Biochemist: The target is the 3-isopropylmalate dehydratase small subunit.

Target sequence: MSVIIRGRVWKYGDNINTDIISPGQYMSLPVEKQAVHAMEAIDPDFAKKVQPGDILVAGNNFGSGSSRETAQMVLKHLQIGAIIADSFARIFYRNSINVGLPVVEMVNTSVIQEGDEIEVDLLAGRIINHTQGTEYKGTKLPEHLIEMVTLGGLEPYLAKKLGIS

Starting minibinder: MKQFILQDEDGYVAVIQWDPGNDEPENEDQPASVVQVYNKKGKRVLQESLYKVASALGISKEEILEDLTEEQAEAIAKAAIEKVR

Backbone model:
């Protein structure tokens, strides 16, 4: 089983919290309407220019703040292919897997630059930077979590594995 | 993160997601380790701190932070289902 994700990098720093990802002022709106405001406080171009399969790259403590799944659902709606970070808030990590959004920990994401073209092999934990001609090692996801992510999250996974609807 | 899944005879499904390295003692509202219960229609009917459900069974947070055995996970999963039955 192999899941390959390839896209353009959107680069951010440390401590990107859930209010930065999905501003709380829009929390009452449907996810698709919240998505047009994603990241707007620090990058007004993100929601306008992001393409399906694009990859977020950030530093330490990505996804801190609220335990709600809203930020992950917004990024999933925008069809973000994966998030690579030095570290994640662990609730964000769990919620990302549960909604089918791939997350990868990598030592020293500062070597990846905005606009780089990156390829991620989730099973191998391999990251290839096609722009720089470099390769990095990310944390592998266990196979059952890759299966969950590939099926679109915990609910689709349970439906397939256990026959619930 | 480790995962344990139990489906009971009535079609309820309990899912434990255990991630003890980031479970802070002072913030039980937002634990990384959780128990979720889904009914047979696939609707999530419970999301609860793993440690709260374990505590109700007399299993301490210290025990769970060290290791989560299959026997403990099964007991916790069954207890979580009973909370919504």
């Amino acid at each position: 089983m192999s899941v390959i994700i390839r896209g353009r990098v959107w680069k951010y720093g440390d401590n990107i919290n859930t209010d930065i990802i999905s501003p709380g002022q829009y929390m009452s709106l449907p996810v698709e309407k919240q998505a047009v405001h994603a990241m707007e406080a620090i990058d007004p171009d993100f929601a306008k220019k992001v393409q399906p399969g694009d990859i977020l790259v950030a530093g330490n403590n990505f996804g801190s703040g609220s335990s709600r799944e809203t930020a992950q659902m917004v990024l999933k709606h925008l069809q973000i292919g994966a998030i690579i970070a030095d570290s994640f808030a662990r609730i964000f990590y769990r919620n990302s897997i549960n909604v089918g959004l791939p997350v990868v920990e990598m030592v020293n994401t500062s070597v990846i630059q905005e606009g780089d073209e990156i390829e991620v092999d989730l099973l191998a934990g391999r990251i290839i930077n096609h722009t720089q001609g470099t390769e990095y090692k990310g944390t592998k996801l266990p196979e059952h979590l890759i299966e969950m992510v590939t099926l679109g999250g915990l609910e689709p996974y349970l439906a397939k594995k256990l026959g619930i609807s | 993160m480790k995962q344990f899944i139990l489906q009971d005879e009535d079609g309820y499904v309990a899912v434990i997601q255990w991630d003890p390295g980031n479970d802070e003692p002072e913030n039980e509202d937002q634990p990384a380790s959780v128990v979720q219960v889904y009914n047979k229609k696939g609707k999530r009917v419970l999301q609860e701190s793993l440690y709260k459900v374990a505590s109700a069974l007399g299993i301490s947070k210290e025990e769970i932070l060290e290791d989560l055995t299959e026997e403990q996970a099964e007991a916790i999963a069954k207890a979580a289902i009973e909370k919504v039955r």

Structural biologist: Every structure and binding outcome here is computed, not measured.

Biochemist: What does Q7V+N22W+P31Q do? The binder's Gln7 rests on target Leu162, loop residue Asn22 lies against target Arg90, and Pro31's backbone hydrogen-bonds to target Arg94.

Structural biologist: Predicted binding is reduced, so the start remains the current lead. Val7 and Trp22 keep the same partners, but Gln31 loses the hydrogen bond, perhaps because proline held the loop in shape.

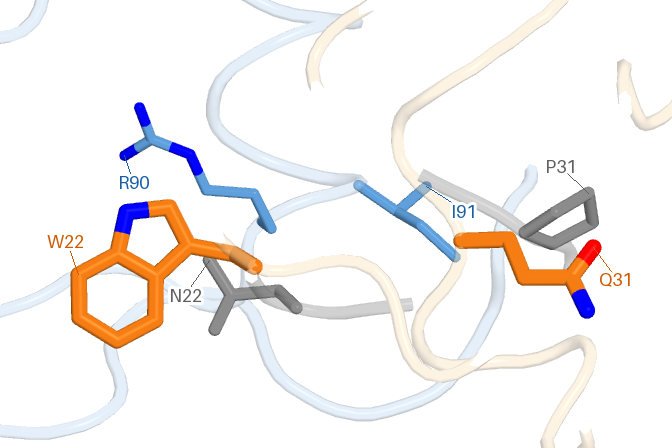
N22W and P31Q near target Arg90 and Ile91, with old side chains gray, new ones orange and target residues blue. These views use one predicted model apiece and draw its polar contacts as dashes; some don't hold up in repeat predictions, and the text doesn't count them.

Biochemist: And Q7V alone, on the first strand against target Leu162?

Structural biologist: It is predicted to diminish binding sharply, leaving no reliable pose. Valine may be too short here, though why the triple mutant suffers less is unclear.

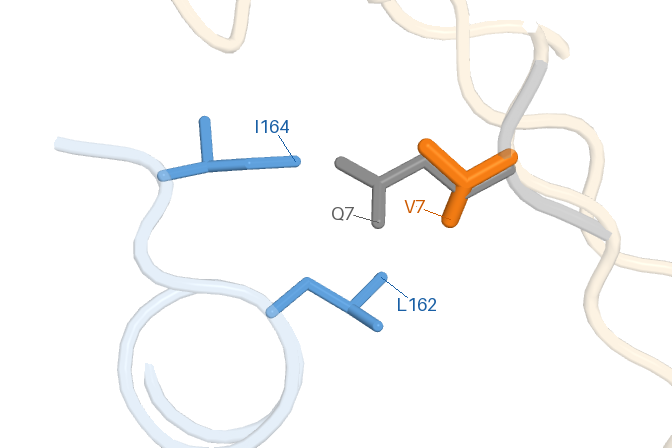
Q7V with target Leu162 and Ile164.

Biochemist: How about D19K+A32L+K41E? In the binder's loops, Asp19 forms a salt bridge with target Arg90, Ala32 touches that arginine and backbone-bonds to target Arg94, and Lys41 grazes target Ser165.

Structural biologist: The set is predicted to destabilize the complex severely, and the binder's placement becomes uncertain. Lysine facing arginine suggests repulsion, but any of the three could be responsible.

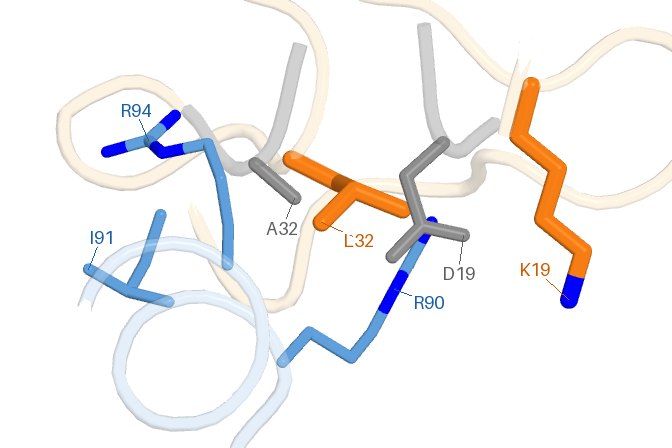
A32L and D19K with target Arg90, Ile91 and Arg94.

Biochemist: What of F4Y? Phe4, on the binder's first strand, has no lasting contact with the target.

Structural biologist: Predicted binding is improved, making this the current lead. Tyr4 also stays off the target, so contacts don't explain the gain.

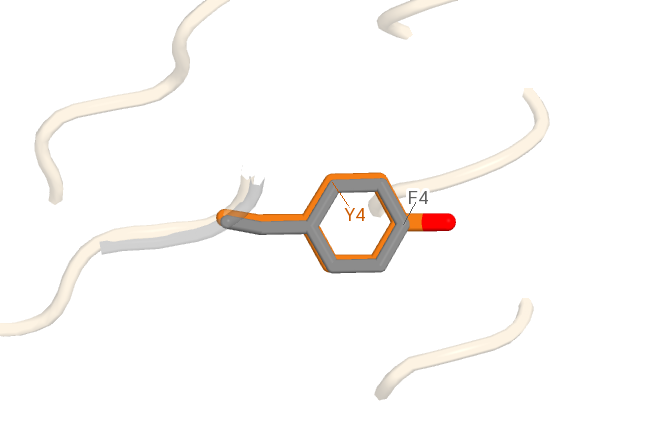
F4Y, with no target residue close enough to draw.

Biochemist: Next is Q36E, where the binder's third strand brushes target Asn98 and Leu154.

Structural biologist: Predicted binding is greatly reduced, with no dependable pose. A charge beside that leucine probably gives up water without gaining a partner.

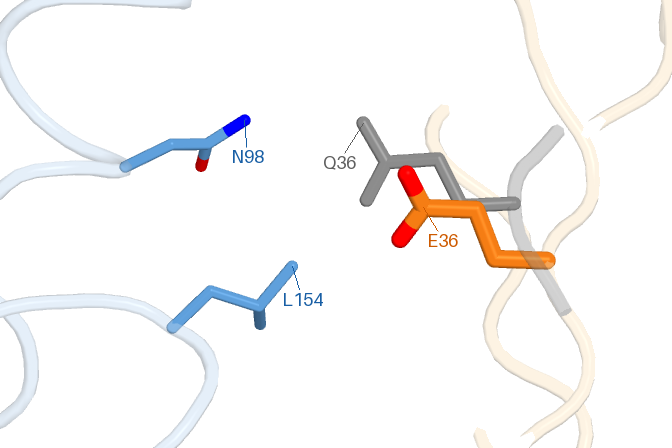
Q36E with target Asn98 and Leu154.

Biochemist: And V34H? Val34, on the same strand, sits against target Arg94.

Structural biologist: It is predicted to destabilize the complex strongly, and no convincing arrangement emerges. A bulkier, polar ring may not fit where valine meets the arginine.

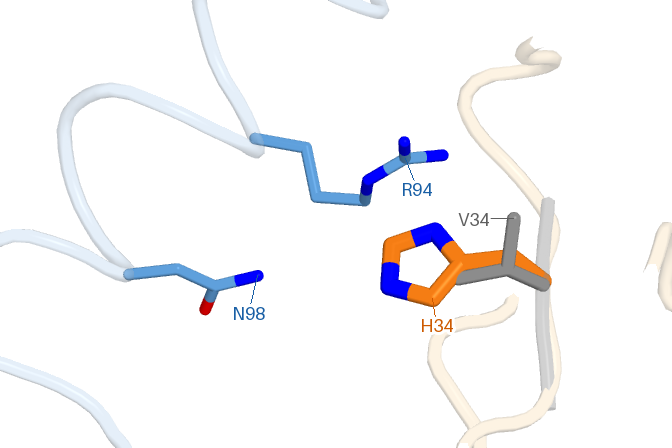
V34H laid onto the earlier design's pose, with target Arg94 and Asn98.

Biochemist: What about V15L+D23Q+Q47R? Val15, on the binder's second strand, contacts target Leu154 and Leu158. Asp23 has no steady partner, and Gln47 skims target Arg94.

Structural biologist: Together they are predicted to diminish binding. Leu15 reaches only Leu154, while Gln23 and Arg47 make no stable contact. The binder's Tyr38 loses target Leu154 and Glu155, suggesting the sheet sits differently.

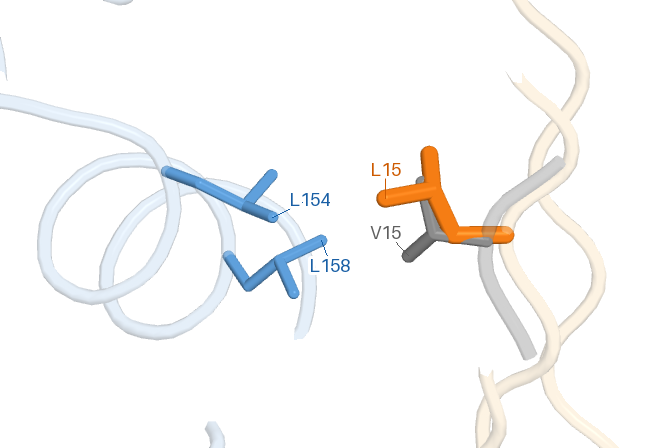
V15L with target Leu154 and Leu158.

Biochemist: Then how does V15I fare by itself against those target leucines?

Structural biologist: Predicted binding is much reduced. Isoleucine likewise keeps Leu154 and loses Leu158. This hydrophobic spot seems sized for valine, with little room for an extra carbon.

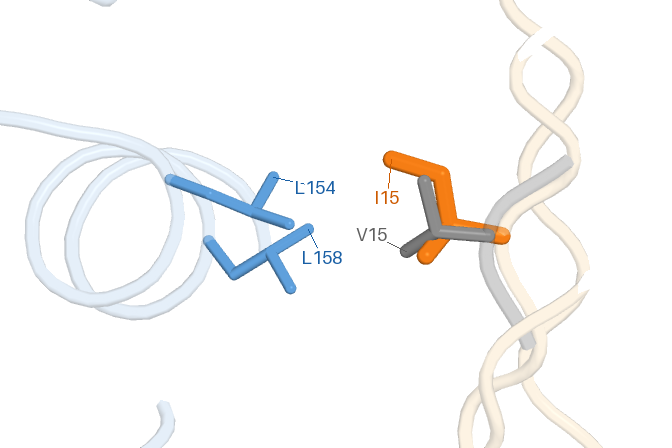
V15I with target Leu154 and Leu158.

Biochemist: What happens with D19E? The binder's Asp19 lies against target Arg90 in a salt bridge.

Structural biologist: It is predicted to boost binding and joins F4Y in the current lead. Glu19 keeps the bridge, and the binder's Glu24 now hydrogen-bonds to the backbone of target Arg90 and Ile91, although Ala32 leaves Arg90. The longer side chain may let the loop settle more favorably.

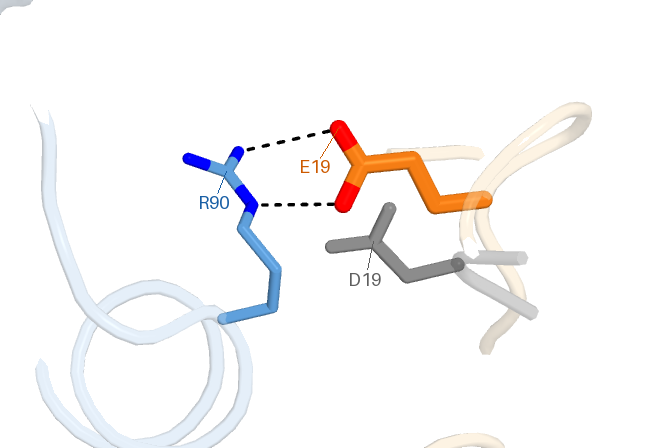
D19E with target Arg90.

Biochemist: And N22Q+A32W+K40Q? The binder's Asn22 touches target Arg90, Ala32 backbone-bonds to target Arg94, and Lys40 grazes target Ile164 and Ser165.

Structural biologist: Predicted binding is heavily reduced. Both glutamines keep the old contacts, and Trp32 spreads over target Arg90, Ile91 and Arg94. However, the binder's Glu24 loses its hydrogen bonds and Gln17 slips off Arg94. Tryptophan may crowd them out, though it isn't tested alone.

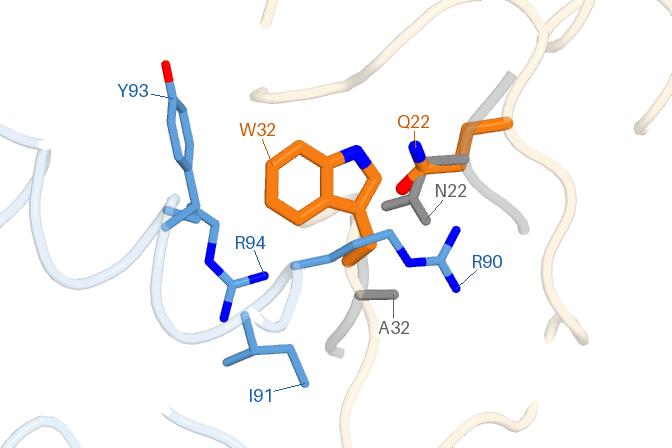
A32W and N22Q with target Arg90, Ile91, Tyr93 and Arg94.

Biochemist: What about E19Q+E24F+Q30V? The binder's Glu19 and Glu24 hold the target around Arg90, and loop residue Gln30 hydrogen-bonds to target Ser67, Arg94 and Asn95.

Structural biologist: Predicted binding is essentially unchanged, so the current lead stays. Phe24 and Val30 disengage, but Gln19 hydrogen-bonds to Arg90. The binder's Met1 picks up target Tyr93 and Ala32 regains Arg90, which may offset the losses.

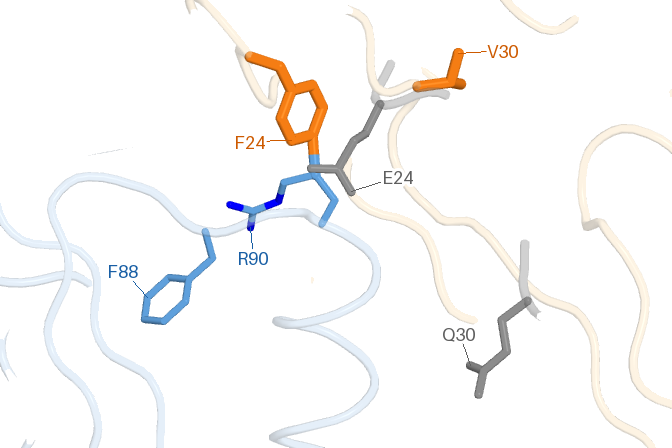
Q30V and E24F, with the old binder laid onto the new pose and target Phe88 and Arg90 drawn.

Biochemist: And Q47L? Gln47, on the binder's fourth strand, now has no steady target contact.

Structural biologist: Predicted binding hardly moves, and the mutation isn't kept. Leu47 also stays clear of the target, presumably leaving its hydrophobic surface unused.

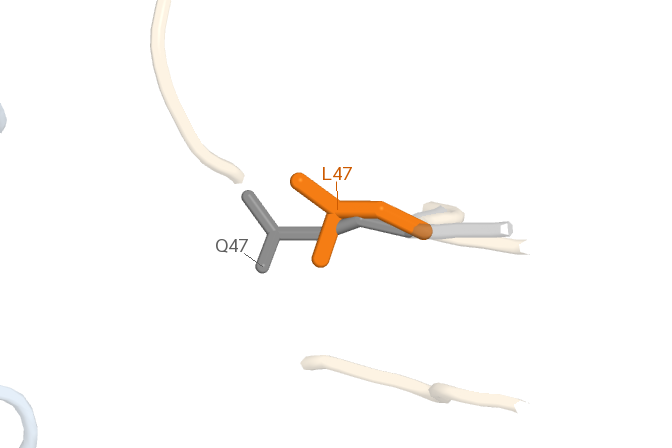
Q47L, with no target residue near enough to show.

Biochemist: What comes of Q30D+S33A+Q36M? The binder's Gln30 bonds to target Ser67, Arg94 and Asn95, Ser33 brushes target Arg94, and Gln36 just reaches target Leu154.

Structural biologist: The trio is predicted to stabilize the complex, and all three enter the current lead. Asp30 hydrogen-bonds to target Ser66 and the backbone of Ser67 and Arg68, and rests on Ile91. Met36 nestles against Leu154, while Ala33 still only brushes Arg94. A carboxylate suits backbone amides and methionine suits leucine, but their contributions can't be separated.

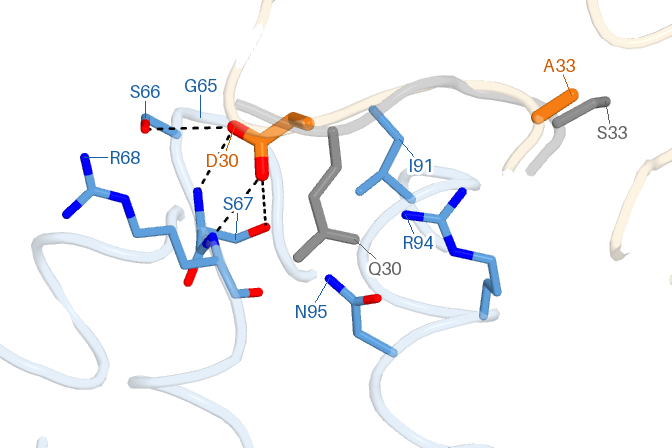
Q30D and S33A with target Ser66, Ser67, Arg68, Ile91 and Arg94.

Biochemist: How about N39F, in a binder loop that lightly touches target Ile164?

Structural biologist: It is predicted to diminish binding greatly. Phe39 finds no partner, and neighboring Tyr38 loses Ile164. Asparagine may support a turn that positions the tyrosine.

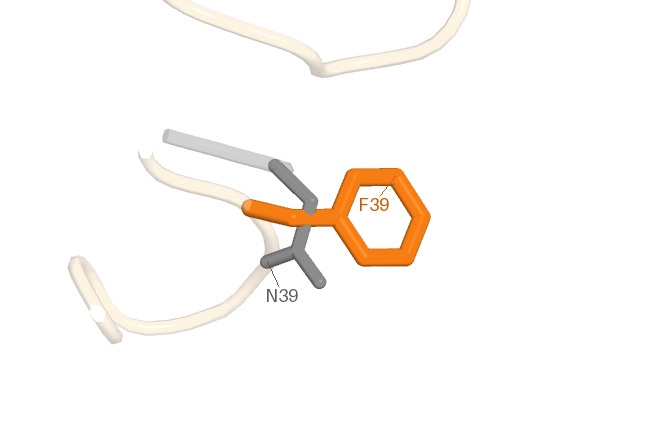
N39F, with no target residue within drawing range.

Biochemist: And V15E+D30E+A33S? The binder's Val15 contacts target Leu154 and Leu158, Asp30 grips the target's Ser66 loop, and Ala33 skims target Arg94.

Structural biologist: Predicted binding is drastically reduced, with no trustworthy pose. Burying glutamate against leucines is a likely cause, though the longer acid at position 30 could contribute.

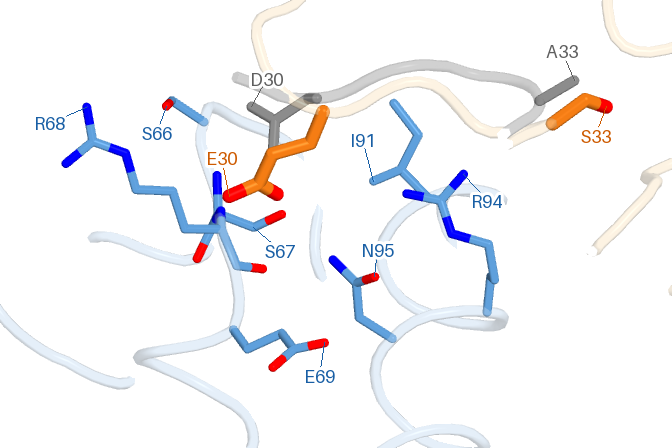
D30E and A33S laid onto the earlier design's pose, with target Ser66, Ser67, Arg68 and Arg94.

Biochemist: What does D29W+D30N+P31Y do? The binder's Asp29 forms a salt bridge with target Arg68, Asp30 bonds to target Ser66, Ser67 and Arg68, and Pro31 backbone-bonds to target Arg94.

Structural biologist: Predicted binding stays about level, so the current lead stands. Trp29 lies on Arg68, perhaps making up for the lost bridge. Asn30 keeps Ser66 and Ile91 but drops the backbone bonds. Tyr31 retains the Arg94 bond, so proline isn't essential for it.

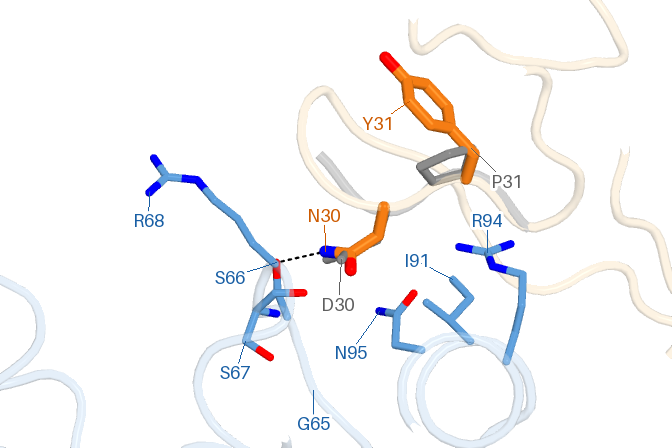
D30N and P31Y with target Ser66, Ser67, Arg68, Ile91 and Arg94.

Biochemist: Which design comes out best overall?

Structural biologist: The one carrying F4Y+D19E+Q30D+S33A+Q36M. Its predicted binding is far better than the start's, with a confidently modelled interface.

Final sequence: MKQYILQDEDGYVAVIQWEPGNDEPENEDDPAAVVMVYNKKGKRVLQESLYKVASALGISKEEILEDLTEEQAEAIAKAAIEKVR

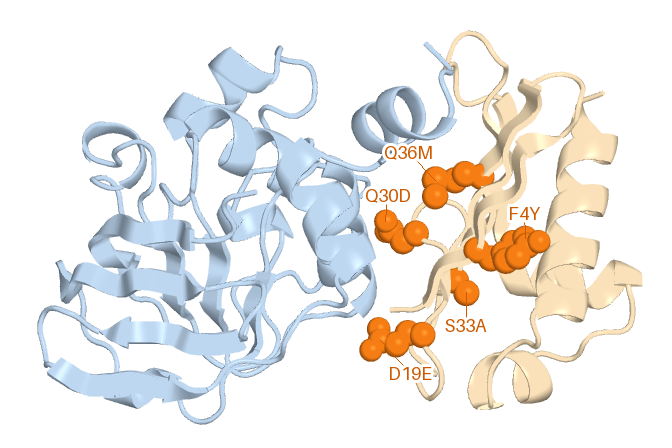
The final complex, with the target pale blue, the binder pale orange and side chains that differ from the start as orange spheres.

Biochemist: So what does this target want from a binder?

Structural biologist: The predictions favor a closely fitted, uncharged sheet over the target's Leu154, Leu158, Leu162 and Ile164, supplied by the binder's Ile5, Gln7, Val13, Val15, Met36 and Tyr38. Target Arg94 is met by the binder's Met1, Gln17, compact Val34 and the backbone at position 31. In the binder's loops, they favor glutamate over aspartate at 19 for target Arg90, and Asp30 suits the target's Ser66 loop, though some combinations swap these acids at little predicted cost. Tyr4 is favored without touching the target.

They argue against enlarging Val15 or Val34, shortening Gln7 to valine, placing an acid at 36 or putting phenylalanine at 39. Lysine at 19 and bulk at 32 are also suspect, although both appear only alongside other mutations.